The target is the human collagen alpha-1(XVI) chain (COL16A1).

Target sequence: GFNLIHRLSLMKTSAIKKIRNPKGPLILRLGAAPVTQPTRRVFPRGLPEEFALVLTLLLKKHTHQKTWYLFQVTDANGYPQISLEVNSQERSLELRAQGQDGDFVSCIFPVPQLFDLRWHKLMLSVAGRVASVHVDCSSASSQPLGPRRPMRPVGHVFLGLDAEQGKPVSFDLQQVHIYCDP

Starting antibody Fv, numbered sequentially along each chain: VH: QVQLVESGGGLVKPGGSLRLSCAASGFTFSNYWMHWIRQAPGKGLEWVSYIYSRGSYTYYADSVKGRFTISRDNAKSSLYLQMNSLRAEDTAVYYCARTYSGRYYFDYWGQGTLVTVSS VL: DIQMTQSPSSLSASVGDRVTITCQASQDISNYLNWYQQKPGKAPKLLIYAASNLQTGVPSRFSGSGSGTDFTFTISGLQPEDIATYYCQQYDNRPYTFGGGTKVEIK

Predicted complex (target, then binder):
Amino acid sequence: GFNLIHRLSLMKTSAIKKIRNPKGPLILRLGAAPVTQPTRRVFPRGLPEEFALVLTLLLKKHTHQKTWYLFQVTDANGYPQISLEVNSQERSLELRAQGQDGDFVSCIFPVPQLFDLRWHKLMLSVAGRVASVHVDCSSASSQPLGPRRPMRPVGHVFLGLDAEQGKPVSFDLQQVHIYCDP
Amino acid sequence: QVQLVESGGGLVKPGGSLRLSCAASGFTFSNYWMHWIRQAPGKGLEWVSYIYSRGSYTYYADSVKGRFTISRDNAKSSLYLQMNSLRAEDTAVYYCARTYSGRYYFDYWGQGTLVTVSS
Amino acid sequence: DIQMTQSPSSLSASVGDRVTITCQASQDISNYLNWYQQKPGKAPKLLIYAASNLQTGVPSRFSGSGSGTDFTFTISGLQPEDIATYYCQQYDNRPYTFGGGTKVEIK
């Protein structure tokens, strides 16, 4: 698997506060600086077409009026290849990816449990024509996903990007991994 | 191919109301934020409003806030602008346009519909 | 609101001339600036996004540069079909604002 804490250089980013947690992994407090790296440095062969994204995160109260990208990969021109969008008003996640037809394919996952100001483990699995979301020990919520364009190893990877203003979004993180075999 | 077609423009007296429509085709309407932009005759472009791809979030320019209401019907691939308490300075061609989100460019525009507010 | 100051407001040039239009933002907008062309009676058309990137299908004689507050749009060899009004537009923050426009005419 890919440890994105290392691949996005989060430990080497001085503006990101690191909080020791005696009961678990180190806490990274995001929002003070942009979290981005060239896709070639994070995924040298591009993000796999089938993958699992796993995060252990804490969403904060002040994001409740925002829509923002928890995870996004762009192309060289800044146009999105794939996005996992948090809609705090609807309490949902939306996965959008470039489709084979030149438009985006998408699916939406209700996740009200993420918005209770407590730590959660979130898993997104993308396999074939299906995407699935787990929160903690819950049953997977699965949605059909249309045919996607292959991911290209260009552009930038972002973690915590405001969809409206393009600024860093505040949240706390303990884990973020990509697994190629979901 | 992407198409956006505005309708509902016309002549209206000050203080009146008008509802504009924008019919979208050739793309998955619910993937995109939608905007209204206007241009007074012989003048430049002024952004008016946007609506989030699923309708739950909107924003308005100060010049229209409280008088105009943007809405969308994703099942009909249609965008609307309800214009109330119209003033002479609202006279313009009104365009609809799309973006992926607020930080992207208007890649497709409609041809516009003229609203004339005159006594 | 972010103010966009565009100059000149109009210009005349000969076919083949290099044409330069400038746009200044009232605050740092990074590279979140677009250039549009609007021909008479038509909707605007995107030419340049993110300050310097050519939209698909736009001729290579069009270019853009700049970041922060100062931006430049260039037509390297003016053609008769380039008669239009050109607008810059920032998309860094709402409300999204346009420059006042530059009307380009052929001598």

All structures and binding effects described here are predicted by computation, and none has been measured in the laboratory.

The first mutant, with valine in place of heavy-chain Asn31 and histidine in place of heavy-chain Arg54, probably underperforms the starting design in silico. Val31 still rests against target Phe104 but cannot hydrogen-bond to its backbone as asparagine does. Arg54 forms salt bridges with target Glu90 and Glu94 and lies against Ile108, whereas His54 offers only a hydrogen bond to Glu94. Losing a positive charge beside these acids is a plausible cost, although the changes come together and the antibody also shifts position. The starting design remains the reference, on which the next mutant is built.

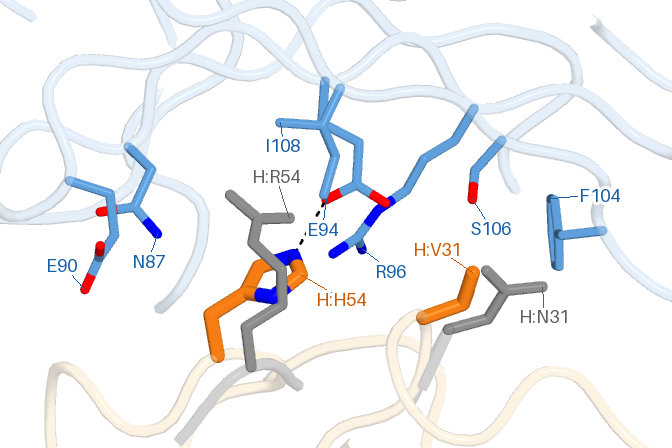
Histidine in place of heavy-chain Arg54 and valine in place of Asn31, with old side chains gray, new ones orange and target residues, including Glu90, Glu94 and Phe104, blue. The close-ups each come from a single predicted structure, whose polar contacts are dashed; some don't hold up in repeat predictions, and the text doesn't count them.

With valine in place of heavy-chain Thr99 and proline in place of heavy-chain Tyr105, both in CDR-H3, computed binding goes up. Position 99 has no lasting contact with the target in either form, and Pro105 lies against target Tyr79 as the tyrosine does. Neighboring heavy-chain Tyr104 gains a hydrogen bond to the backbone of target Gly78, so the benefit may lie in the shape of the loop. Both changes are carried forward.

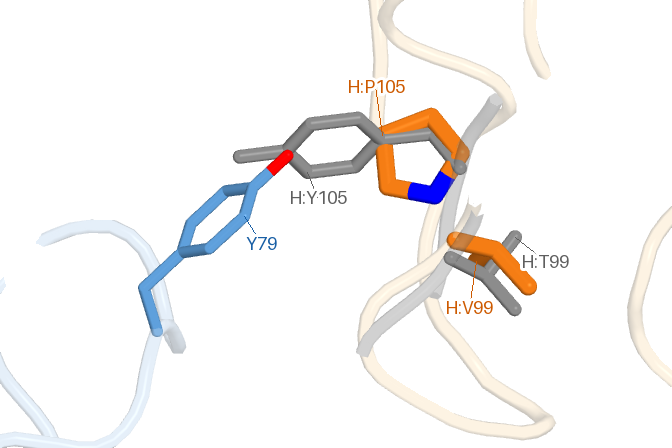
Proline in place of heavy-chain Tyr105 and valine in place of Thr99, with target Tyr79.

Tryptophan in place of heavy-chain Tyr52, with threonine back in place of heavy-chain Val99, is expected to enhance affinity slightly. Trp52 keeps the packing against target Thr67 but gives up the tyrosine's contacts with Glu85, and heavy-chain Arg54 loses its salt bridge to target Glu90. Thr99 does not engage the target, so the contacts leave the small gain unexplained. This mutant becomes the reference.

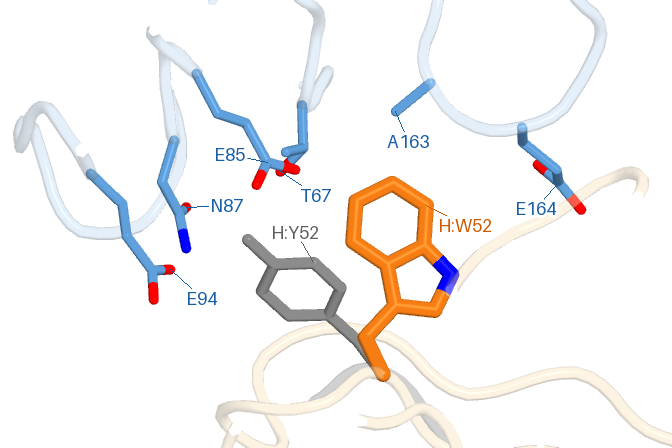
Tryptophan in place of heavy-chain Tyr52, near target Thr67, Glu85 and Asn87.

Tyrosine in place of heavy-chain Trp52 and lysine in place of heavy-chain Ser53 leave computed binding about the same. The tyrosine hydroxyl bonds to target Glu85 and Asn87. Whereas Ser53 only grazes target Arg96, Lys53 forms salt bridges with target Glu85 and Glu94. It also brings its positive charge close to Arg96, and that repulsion may offset the attraction. Neither change is kept.

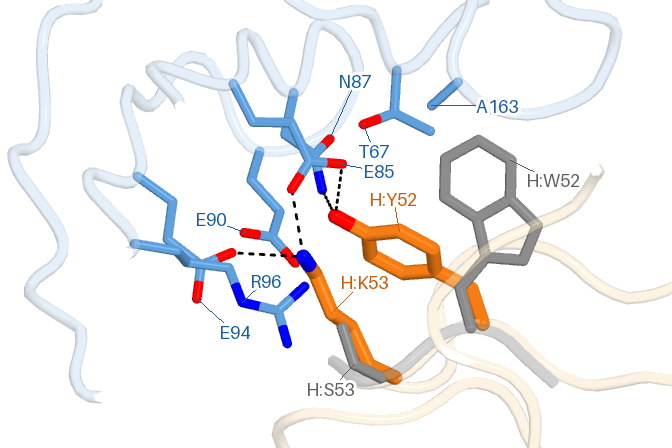
Tyrosine in place of heavy-chain Trp52 and lysine in place of Ser53, with target Glu85, Glu94 and Arg96.

A mutant with tyrosine in place of heavy-chain Trp52, glutamate in place of heavy-chain Thr58 and lysine in place of light-chain Ala50 roughly matches the reference in silico. Tyr52 adds a hydrogen bond to target Asn87, but the new charges find no partners: Glu58 makes no persistent contact, and Lys50 merely brushes target Asn77 and Gly78. Elsewhere, heavy-chain Arg54 regains target Glu90, while heavy-chain Tyr100 loses its packing against target Arg96. The reference stands.

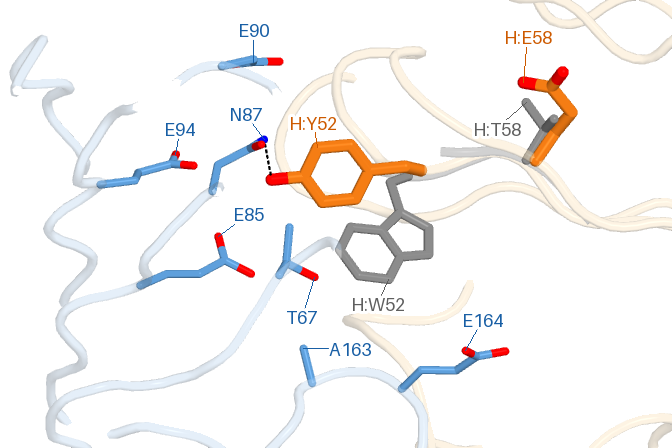
Tyrosine in place of heavy-chain Trp52 and glutamate in place of Thr58, with target Thr67, Glu85 and Asn87.

Tyrosine in place of heavy-chain Trp52, now paired with histidine in place of heavy-chain Ser53, is predicted to stabilize the complex. Tyr52 hydrogen-bonds to and packs against target Thr67 and Glu85. His53, reaching further than serine, bonds to target Glu94 and lies against both Glu94 and Arg96. This mutant differs from the Lys53 mutant only at position 53, which suggests that a largely neutral polar ring suits this patch of mixed charge better than a cation does. Both changes enter the reference.

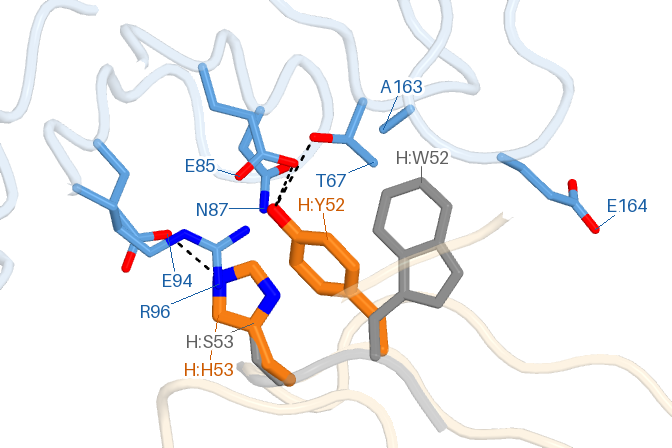
Tyrosine in place of heavy-chain Trp52 and histidine in place of Ser53, with target Thr67, Glu85, Glu94 and Arg96.

Leucine in place of heavy-chain Gly102 has little effect on predicted affinity. The glycine only skims target Ala163 and Glu164, whereas leucine settles against Glu164. Heavy-chain Trp33 and Tyr50 lose their contacts with that same glutamate, so the added bulk appears to trade one interaction for another. Glycine is retained.

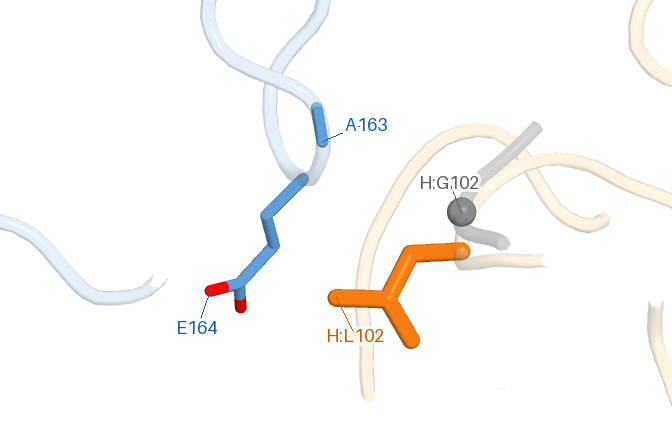
Leucine in place of heavy-chain Gly102, beside target Ala163 and Glu164.

Glutamine in place of heavy-chain His53, together with leucine in place of light-chain Gln89, is predicted to diminish binding. Here Gln53 loses the histidine's hold on target Glu94 and makes only glancing contact with target Tyr69, Glu85 and Arg96. In CDR-H1, heavy-chain Thr28 and Asn31 lose backbone-mediated hydrogen bonds with target Asp103, Arg96 and Phe104. Light-chain position 89 does not engage the target in either form, so any effect it has is presumably indirect. The pair is discarded.

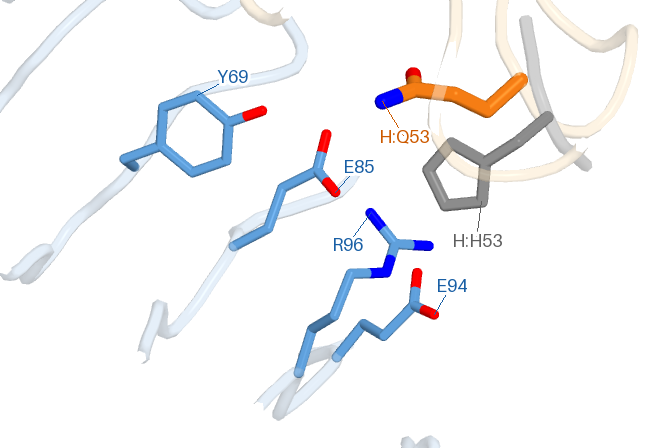
Glutamine in place of heavy-chain His53, with target Tyr69, Glu85, Glu94 and Arg96.

When glutamine in place of heavy-chain His53 is combined with histidine in place of light-chain Gln55 and aspartate in place of light-chain Asn93, computed binding holds roughly steady. This time Gln53 hydrogen-bonds to target Glu85 and Glu94, which may compensate for the lost ring packing. Asp93 preserves the asparagine's bond to target Gln165, and light-chain position 55 stays out of steady contact. The reference is unchanged.

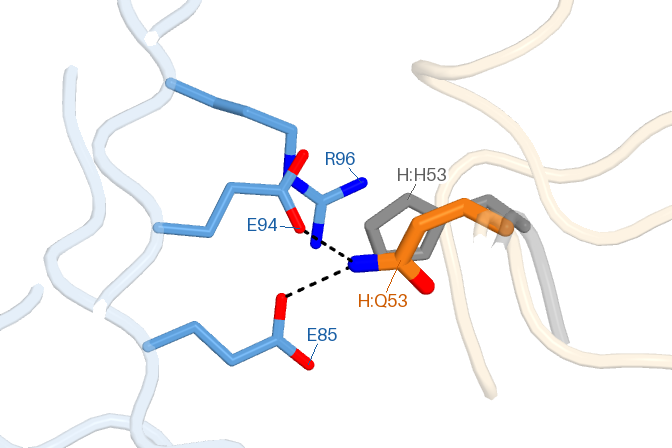
Glutamine in place of heavy-chain His53, with target Glu85, Glu94 and Arg96.

The next mutant carries glutamine in place of heavy-chain His53, arginine in place of heavy-chain Ser56 and glutamine in place of light-chain Arg94, and its expected affinity is about that of the reference. Gln53 again bonds to target Glu85 and Glu94. Arg56 replaces the serine's hydrogen bonds to target Asn87 and Glu90 with a salt bridge to Glu90 and packing against target Gln89. Light-chain position 94 exchanges its salt bridge with target Glu164 for a hydrogen bond to Gln165. Gains and losses seem to cancel, and nothing is carried forward.

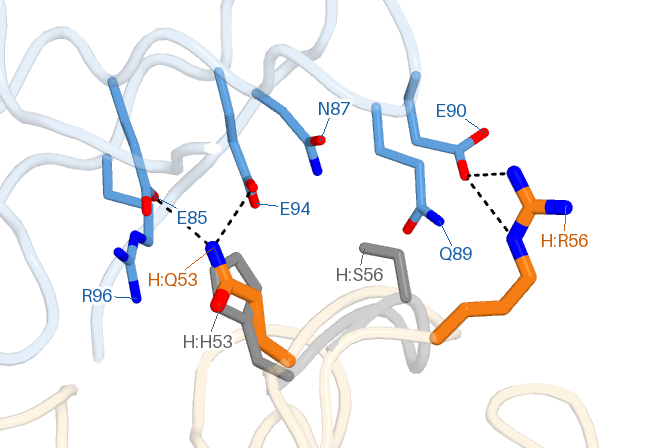
Glutamine in place of heavy-chain His53 and arginine in place of Ser56, with target Glu85, Gln89, Glu90 and Glu94.

Glutamine in place of both heavy-chain His53 and Ser56 is predicted neither to stabilize nor to destabilize the complex appreciably. Gln53 bonds to the same acids, while Gln56 rests against target Glu90 without the serine's hydrogen bonds. Heavy-chain Tyr100 gains contacts with target Tyr69, Ser83 and Arg96, but heavy-chain Tyr52 loses its bonds to target Thr67 and Glu85. The reference is kept.

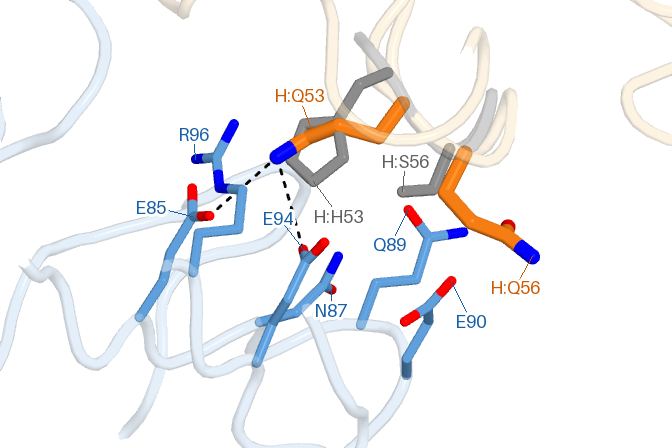
Glutamine in place of heavy-chain His53 and Ser56, with target Glu85, Asn87, Glu90 and Glu94.

With glutamine in place of heavy-chain His53 and methionine in place of light-chain Arg94, the antibody slightly outperforms the reference in silico. Gln53 links target Glu85 and Glu94, and Met94 keeps the arginine's packing against target Glu164 without its salt bridge. That charge pair therefore appears dispensable, perhaps because surface salt bridges compete with water. Neither change can be credited alone, and both are adopted.

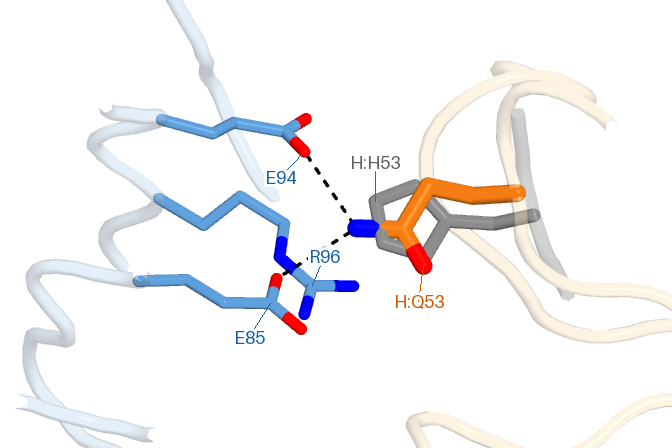
Glutamine in place of heavy-chain His53, near target Glu85, Glu94 and Arg96.

Aspartate in place of light-chain Asn93, now on its own, leaves predicted affinity essentially unchanged. The asparagine's hydrogen bond to target Gln165 fades to a marginal contact, but the backbone of light-chain Met94 picks up a bond to the same residue, possibly making up the difference. Asparagine stays.

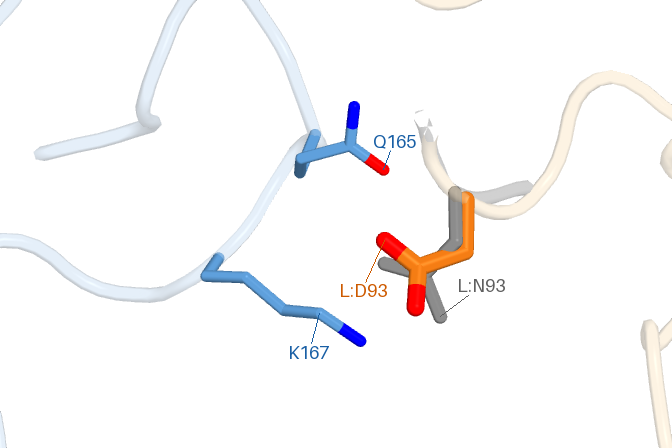
Aspartate in place of light-chain Asn93, with target Gln165 and Lys167.

Glutamate in place of heavy-chain Arg103 is expected to reduce affinity sharply. The arginine hydrogen-bonds to the backbone of target Gln165 and lies along Gln165 and Gly166. The mutant cannot be placed reliably on the target, so its contacts are unknown. A reasonable inference is that the shorter, acidic side chain forfeits those interactions and is repelled by nearby target Glu164. The change is rejected.

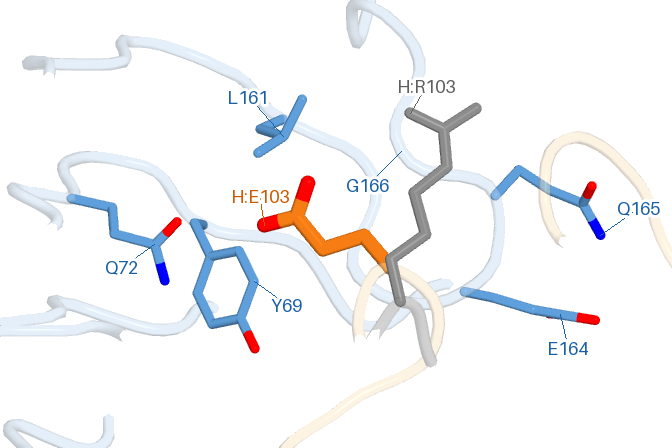
Glutamate in place of heavy-chain Arg103, with target Glu164, Gln165 and Gly166.

Asparagine in place of heavy-chain Gly55 is predicted to boost binding. Neither residue makes sustained contact with the target. Heavy-chain Asn31 gains packing against target Arg96, while heavy-chain Arg54 and Ser56 lose hydrogen bonds to target Ser92 and Asn87, respectively. These contacts do not account for the gain, which may reflect the conformation of CDR-H2. The change is kept.

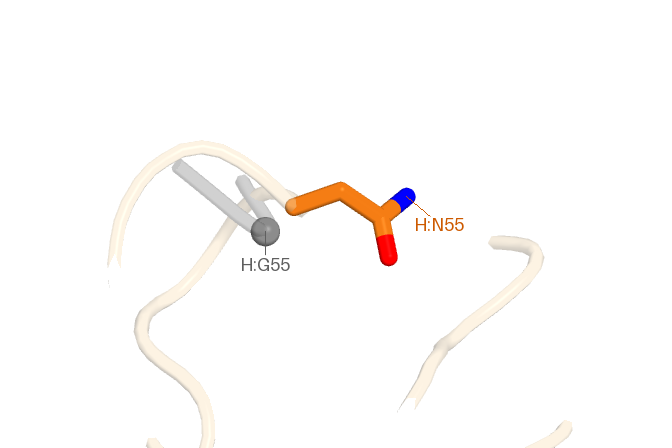
Asparagine in place of heavy-chain Gly55, with no target residue near enough to be shown.

This last mutant is the best design overall and far outperforms the starting antibody in silico. It has glutamine in place of heavy-chain Ser53, asparagine in place of heavy-chain Gly55, proline in place of heavy-chain Tyr105 and methionine in place of light-chain Arg94.

Final design: VH: QVQLVESGGGLVKPGGSLRLSCAASGFTFSNYWMHWIRQAPGKGLEWVSYIYQRNSYTYYADSVKGRFTISRDNAKSSLYLQMNSLRAEDTAVYYCARTYSGRYPFDYWGQGTLVTVSS VL: DIQMTQSPSSLSASVGDRVTITCQASQDISNYLNWYQQKPGKAPKLLIYAASNLQTGVPSRFSGSGSGTDFTFTISGLQPEDIATYYCQQYDNMPYTFGGGTKVEIK

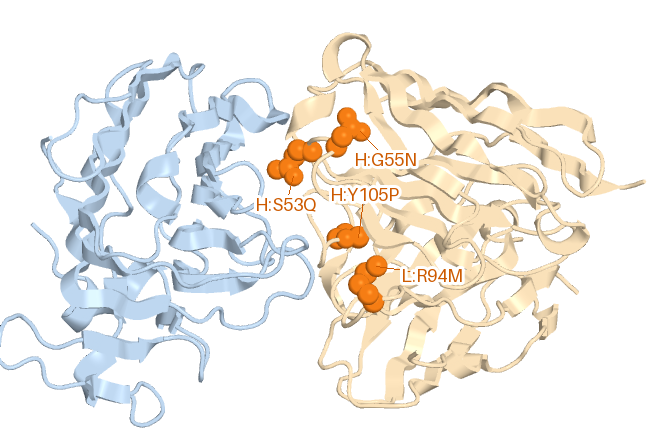
The final complex, with the target pale blue, the antibody pale orange and the side chains that differ from the start as orange spheres.

Against this target, the predictions favor an interface carried mainly by the heavy chain. Facing target Glu85, Glu90 and Glu94, they favor hydrogen-bond donors in CDR-H2: heavy-chain Tyr52, a neutral polar glutamine or histidine at 53, a positively charged Arg54 and a small Ser56, with asparagine rather than glycine at 55. Aromatic rings supply much of the packing, with heavy-chain Tyr57 along target His64 to Thr67, heavy-chain Tyr100 among target Tyr69, Pro80, Arg96 and Phe104, and heavy-chain Tyr104, perhaps positioned by Pro105, against target Tyr79 and Pro80. Heavy-chain Thr28, Asn31 and Tyr32 add hydrogen bonds around target Asp103 and Phe104. The target loop from Ala163 to Gly166 is held by heavy-chain Trp33, Tyr50 and Ser101 to Arg103, with help from light-chain Asn93 and an uncharged Met94.

The predictions argue most strongly against an acidic residue at heavy-chain position 103. More tentatively, because these changes come in pairs, they disfavor giving up heavy-chain Asn31 and Arg54 or placing leucine at light-chain position 89. Extra positive charge at heavy-chain position 53 or 56 and extra bulk at 102 bring new contacts but no computed advantage in the mutants tried.